Nanobody mutations against the toxin RelE

The surface of the addiction module toxin RelE that this nanobody covers runs from a strand at the start of the chain across the helices that follow, and takes in part of a later strand. It mixes charged and hydrophobic side chains. All structures and binding outcomes here are computed, and none is measured.

Target sequence: MELESTPVFDKDVKRLDRSERKLLQELLEKIQQQPEAGKPMEHHANVFSKRTEHRRVVYQVKQQEGKILLLLYKNRDEAYEELRKMKL

Starting nanobody: QVQLVEYGGGSVQAGGYLRLSCVASGSNVSKYSMGWYRQAPGKERELVASITSYGDTDYADSVKGRFTISRDNAKNTVYLQMNSLKPEDTAVYYCAARSPARLMDEYWGQGTQVTVSS

The two are predicted to dock like this:
């Protein structure tokens, strides 16, 4: 499935150092292989998360489009707050 | 796959201005995050300004209010307008491109010298 980013995700990742970019890239590859292996997000169908040490990727699986939409990369509290604002 | 070339460097007096251009070729960079970095002699390369494909910008504290990053996707080009230049802005300025979906792939230009004399 193809990864597609969002404005929030792009902003969240643009200042990451190389070591965190590498960890996140490895996580994104795992997401592409098994999109629904992530933690399901409450109140949002087809929305999952997977974590690195301190942050998580929240993403939406768009099965009919063959796409995975990368919604954000934030710590737990910020992720829940930002997801609440989104109109999915 | 992406080649970046910087233009617009040169020498200028303090208080002056310069506009840098970064022209991309090989592939369209409209979906890339673009940035300007600088490196002065004996110092580490530092981020000056960045812009996402959605237009979200960020600046180093030392250049806020003086520098403006912009992009023109039709020309596959990113600009850095540098106003109120100071001697401490003297450095080689590099353009960089990064895909948000391929975080370890990054492309760099060869750099352009900016020299600000008092």

Residues are numbered sequentially along each chain, without an antibody numbering scheme. Every mutation is in the binder, and each mutant is made from the best design so far and compared with it. At first that is the starting nanobody, which has no reliably modelled position on RelE.

1. Does D58R, at a CDR2 position with no dependable contacts yet, give the target a stronger partner? No, a weaker one is predicted. The mutant cannot be placed reliably either, so no contacts explain the difference, and D58 stays.

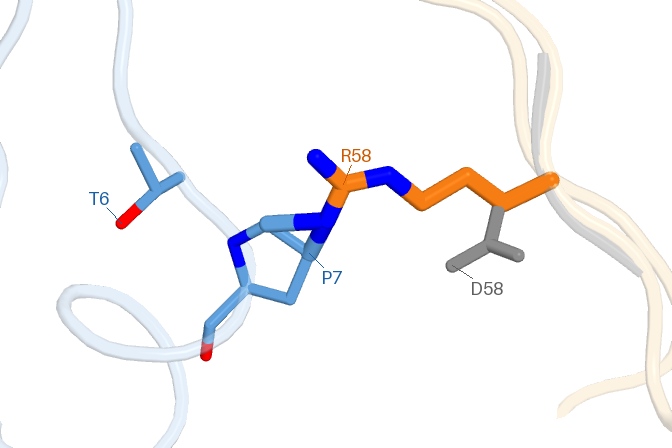
D58R near target T6 and P7, with the old binder laid onto the new pose; close-ups show old side chains in gray, new ones in orange and target residues in blue. In every panel, a dashed line is a polar contact in that particular model; the description keeps to bonds found in a majority of the models.

2. If CDR3, still without established contacts, acquires R98I, R102N and L103I, which way would binding move? Sharply upward, the prediction says, and all three are carried forward. A credible complex appears, with I103 nestled against target V13, R21, L24, Q25 and L28 and its backbone hydrogen-bonded to R21 and Q25. I98 only grazes V13 and R21, and N102 grazes Q25. Shedding two arginines may ease the approach to a positively charged helical face, but no mutation can be credited alone.

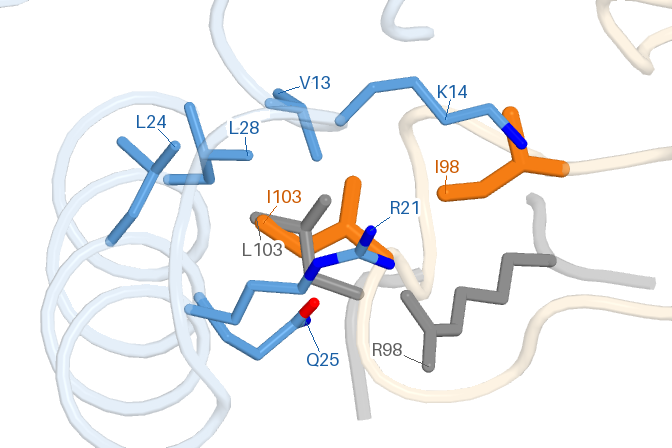
L103I and R98I with target V13, K14, R21, L24, Q25 and L28.

3. Binder S33 in CDR1 hydrogen-bonds to target S5 and D10, Y54 in CDR2 rests on E4 and L69, and A96 in CDR3 brushes K14. Is it correct that the mutant with S33D, Y54W and A96F outperforms the best design so far? Correct; it is predicted to bind better, and all three are kept. W54 retains the tyrosine's contacts and hydrogen-bonds to the S5 backbone, while F96 lies against K14. Binder L47 reaches K11, though Y37 loses its hydrogen bond to K14 and P100 leaves S5. The larger rings may outweigh the awkward placement of D33 against the like-charged target D10.

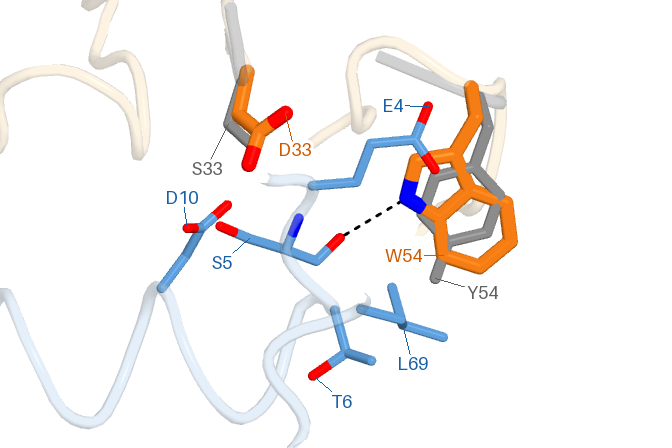
Y54W and S33D with target E4, S5, T6, D10 and L69.

4. Binder W54 touches target E4 and L69 and bonds to the S5 backbone, F96 covers K14, and M104 in CDR3 lies along R18, R21, K22 and Q25. Are W54Y, F96A and M104L together likely to harm binding? Yes, severely, according to the prediction. The nanobody no longer settles into a trustworthy position. Losing the ring over K14 could matter, but this mutant cannot separate the three changes.

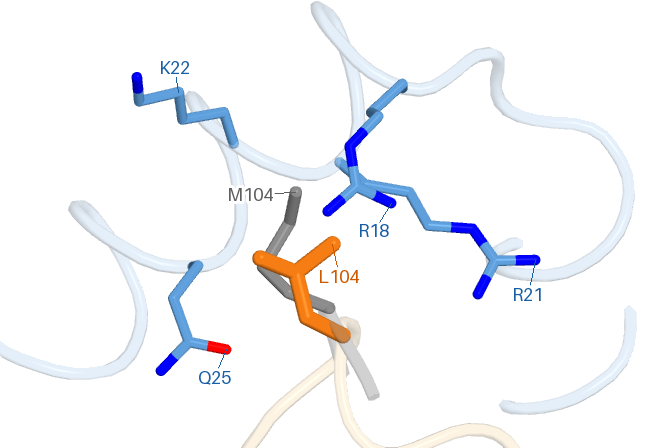
M104L with target R18, R21, K22 and Q25, the mutant laid onto the earlier design's pose.

5. Binder D33 presses against target D10, F96 against K14, and M104 against R18, R21, K22 and Q25. Do D33S, F96A and M104L make a stronger partner? No, a far weaker one is predicted, again with no dependable complex. Removing the like-charge pairing is not enough to offset the rest. Suspicion falls on F96A and M104L, which this mutant shares with the previous one.

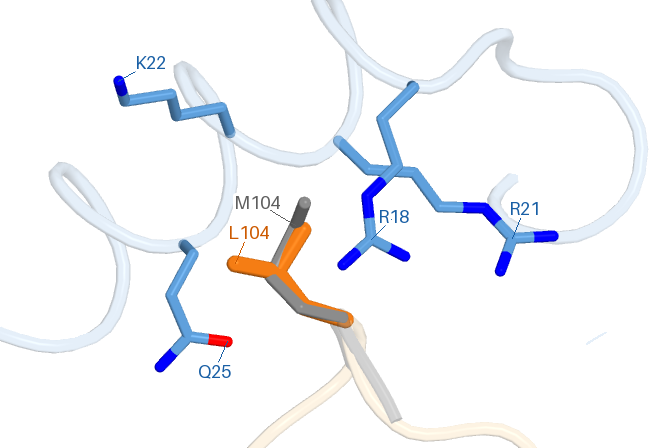
M104L with target R18, R21, K22 and Q25.

6. Binder T52 in CDR2 sits on target T6 and P7, while in CDR3 the A101 backbone hydrogen-bonds to Q25 and E106 forms salt bridges with K14 and R21. Where would T52A, A101K and E106Q take binding? Steeply downward, in the model, and the placement becomes uncertain. Neutralizing E106 and adding a lysine plausibly suits this basic patch poorly, although trimming T52 may also contribute.

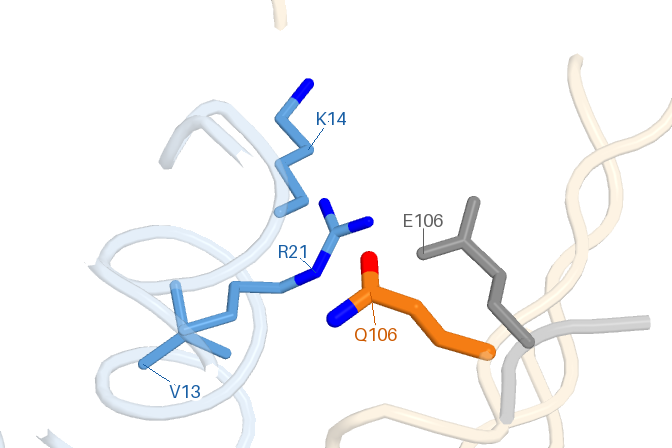
E106Q with target V13, K14 and R21.

7. Binder W54 holds target E4, S5 and L69, D58 touches P7 and pairs with K11, and I103 sits among V13, R21, L24, Q25 and L28. Does the mutant with W54K, D58Y and I103F outperform the best design so far? No, it is predicted to underperform. K54 forms a salt bridge with E4 but gives up L69 and the S5 bond. Y58 touches K11 through a hydrogen bond in place of the salt bridge. F103 keeps the backbone bonds, V13 and L28, trading its other packing for F9 and L70. Binder I98 and P100 pick up D10 and S5, while K31 slips off E2. The new contacts apparently do not repay the lost ones.

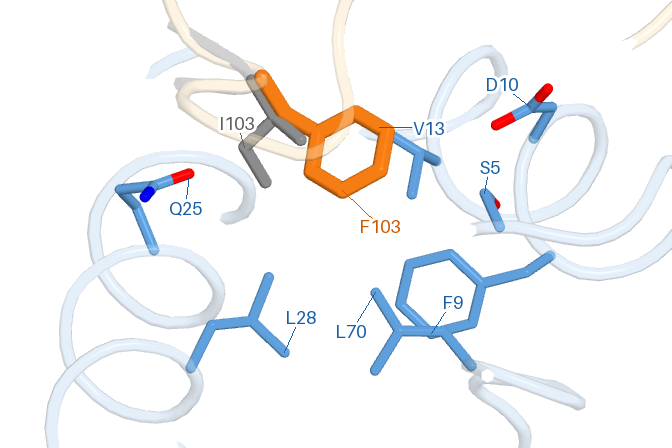
I103F with target S5, F9, D10, V13, Q25, L28 and L70.

8. Binder W54 lies on target E4 and L69 and bonds to S5, D58 meets P7 and K11, and P100 in CDR3 rests on L3 and E4. Are W54S, D58W and P100L likely to be harmful? Yes, the computed binding is weaker. L100 extends its reach to S5, F9 and L70, and D33 gains a hydrogen bond to S5. However, S54 scarcely reaches E4, W58 covers P7 and K11 without a salt bridge, and M104 leaves Q25. As in the previous mutant, losing both the ring at 54 and the acid at 58 may be the cost.

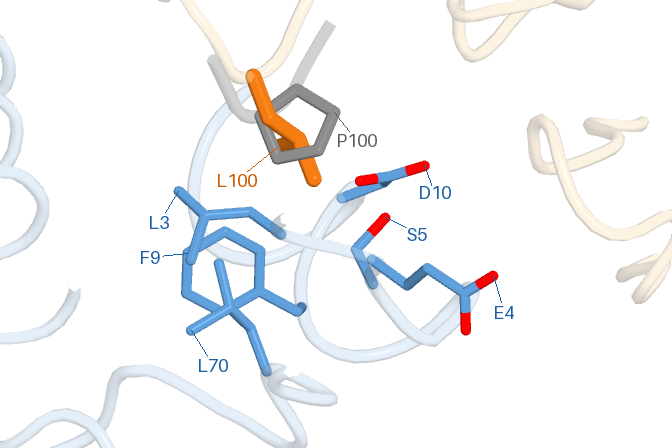
P100L with target L3, E4, S5, F9, D10 and L70.

9. Binder W54 contacts target E4 and L69 and hydrogen-bonds to the S5 backbone. Does W54Y alone give RelE a stronger partner? No, an equivalent one is predicted, so W54 stays. Tyrosine preserves these interactions and also leans on S5, as P100 now does, while T52 loses T6. Either large aromatic seems to serve, which makes W54Y an unlikely sole cause of the loss in mutant 4.

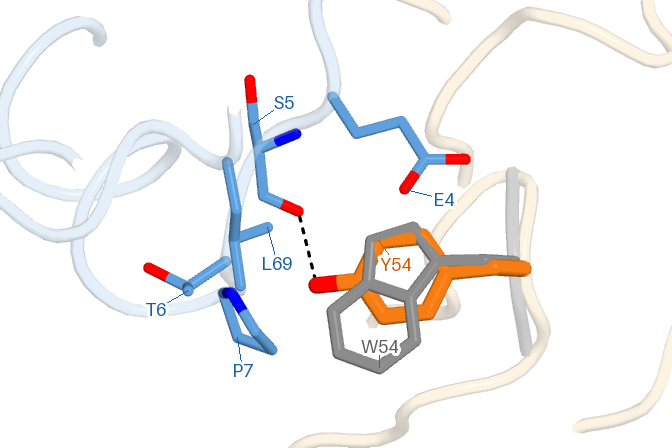
W54Y with target E4, S5, T6, P7 and L69.

10. Binder D56 in CDR2 sits against target P7. Which way would binding move with D56A? Upward, by the prediction, and this mutant becomes the best design so far. Alanine keeps the P7 contact, W54 now rests on S5 as well, and the M104 backbone gains a hydrogen bond to R18. The aspartate had no salt bridge, so a small nonpolar group probably suits the proline ring better and avoids the cost of stripping water from a charge.

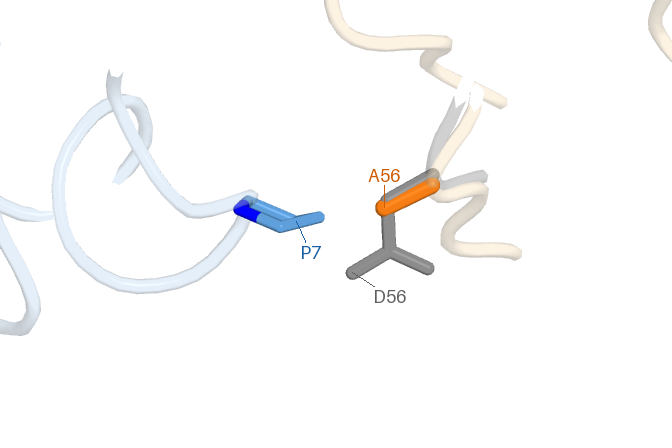
D56A with target P7.

11. Binder K31 in CDR1 forms a salt bridge with target E2, I98 skims V13 and R21, and M104 lies along R18, R21, K22 and Q25. Is it correct that K31G, I98V and M104L together improve on the best design so far? Incorrect; the mutant is predicted to do far worse and has no convincing placement. Glycine removes the charge pair and may loosen CDR1, while valine shortens a hydrophobic side chain. Either could contribute, as could M104L.

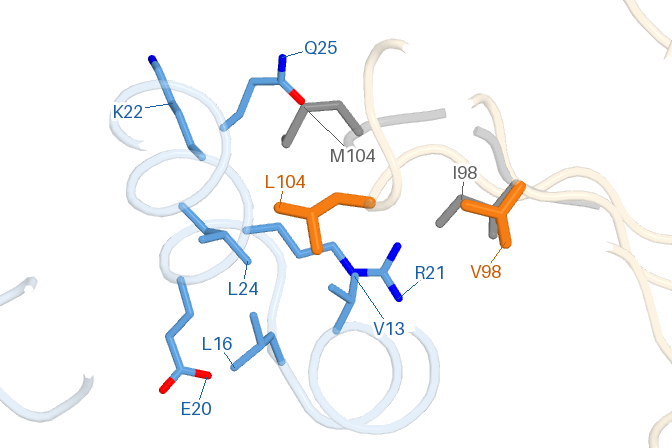
M104L and I98V with target V13, L16, E20, R21, K22, L24 and Q25, the mutant laid onto the earlier design's pose.

12. Binder T57 in CDR2 and N102 lightly touch target P7 and Q25 respectively, and E106 pairs with K14 and R21. Are T57R, N102S and E106R likely to hurt? Yes, a large loss is predicted, with no reliable complex. Charge reversal at 106 is the natural suspect, since arginine would face positive side chains. That fits mutant 6, though neither mutant changes E106 alone.

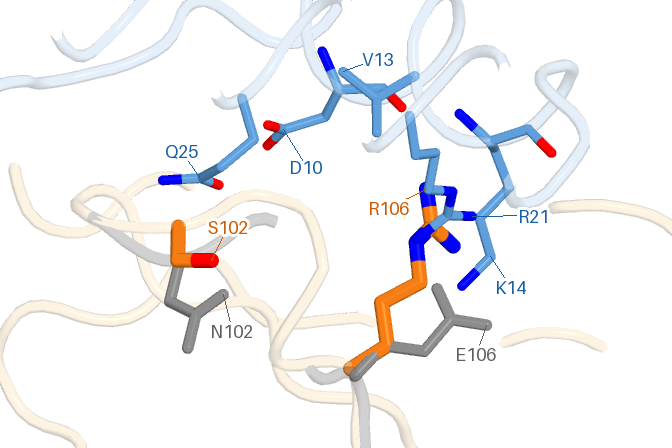
E106R and N102S with target D10, V13, K14, R21 and Q25, the mutant laid onto the earlier design's pose.

13. Binder M104 lies along target R18, R21, K22 and Q25, with its backbone bonded to R18. Does M104L by itself make a stronger partner? No, the two are predicted to be about equal, and M104 stays. Leucine keeps all these contacts, and I103 adds packing against R21. Either side chain seems able to rest on the hydrocarbon stems of these long residues. This shifts suspicion toward F96A in mutants 4 and 5, and toward K31G or I98V in mutant 11, although combinations may behave differently.

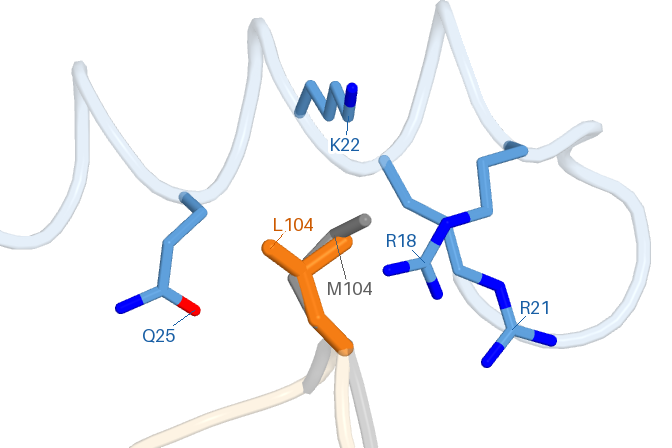
M104L with target R18, R21, K22 and Q25.

14. Binder W54 spans target E4, S5, T6 and L69, A56 touches P7, and M104 runs from R18 to Q25. Where would W54H, A56S and M104L send binding? Downward, the model suggests. H54 retains only E4 and loses the S5 hydrogen bond, while S56 still touches P7. L104 keeps its backbone bond to R18 but no longer lies against that residue, and I103 gains R21. Since M104L alone looks neutral, the smaller ring at 54 or the more polar residue at 56 is the likelier cause.

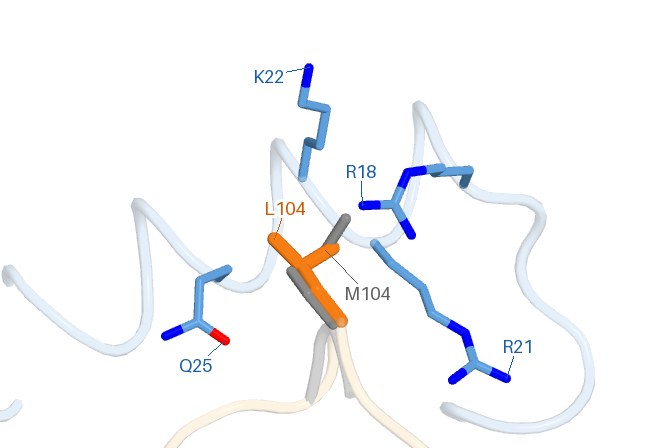
M104L with target R18, R21, K22 and Q25.

15. Binder S50 in CDR2 makes only glancing contact with target P7. Does the S50D mutant outperform the best design so far? No, it is predicted to fall far short, and its position on RelE becomes doubtful. So slight a contact does not explain the loss. Perhaps the site has no room for a larger, charged group.

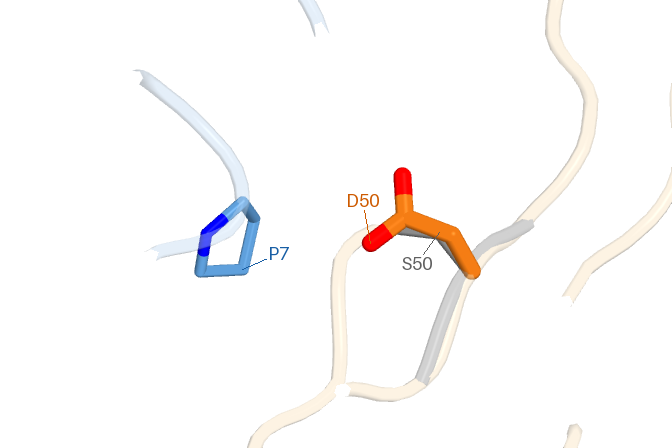
S50D with target P7, the mutant laid onto the earlier design's pose.

16. Binder T52 rests against target P7. Is T52D likely to be harmful? Yes, very harmful in the prediction, which no longer yields a dependable complex. Aspartate would put a charge beside the proline and near the acidic target D10. It also lacks threonine's branched shape, as does the alanine in mutant 6, so lost fit may matter too.

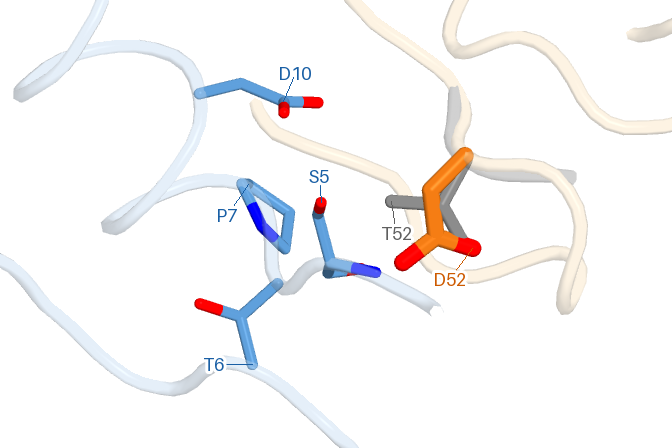
T52D with target S5, T6, P7 and D10, the mutant laid onto the earlier design's pose.

The best design overall is mutant 10, carrying S33D, Y54W, D56A, A96F, R98I, R102N and L103I. It is predicted to bind far better than the starting nanobody, with a confidently modelled interface.

Its sequence: QVQLVEYGGGSVQAGGYLRLSCVASGSNVSKYDMGWYRQAPGKERELVASITSWGATDYADSVKGRFTISRDNAKNTVYLQMNSLKPEDTAVYYCFAISPANIMDEYWGQGTQVTVSS

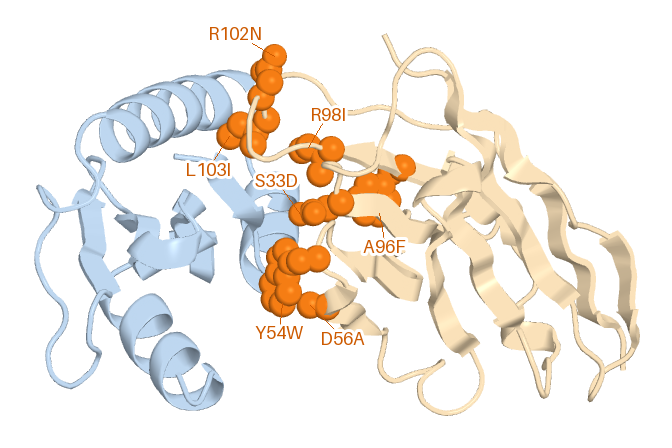
The whole final complex, with the target in pale blue, the binder in pale orange and side chains that differ from the start as orange spheres.

On the target's helices, the predictions favor a hydrophobic CDR3: isoleucine at binder position 103 against V13, L24 and L28, methionine or leucine at 104 along R18 to Q25, and backbone hydrogen bonds to R18, R21 and Q25. On the strands, they favor tryptophan or tyrosine at 54, covering E4 and L69 and bonding to the S5 backbone. Around target P7, they favor small uncharged side chains, namely binder S50, T52 and A56.

Charges appear best placed where they have partners: binder E106 with target K14 and R21, D58 with K11, and K31 with E2. The evidence for these pairs, and for keeping F96, comes mostly from combined mutations. The clearest things to avoid are aspartates at 50, 52 and 56. More tentatively, the predictions also disfavor smaller or nonaromatic residues at 54 and added positive charge in CDR3.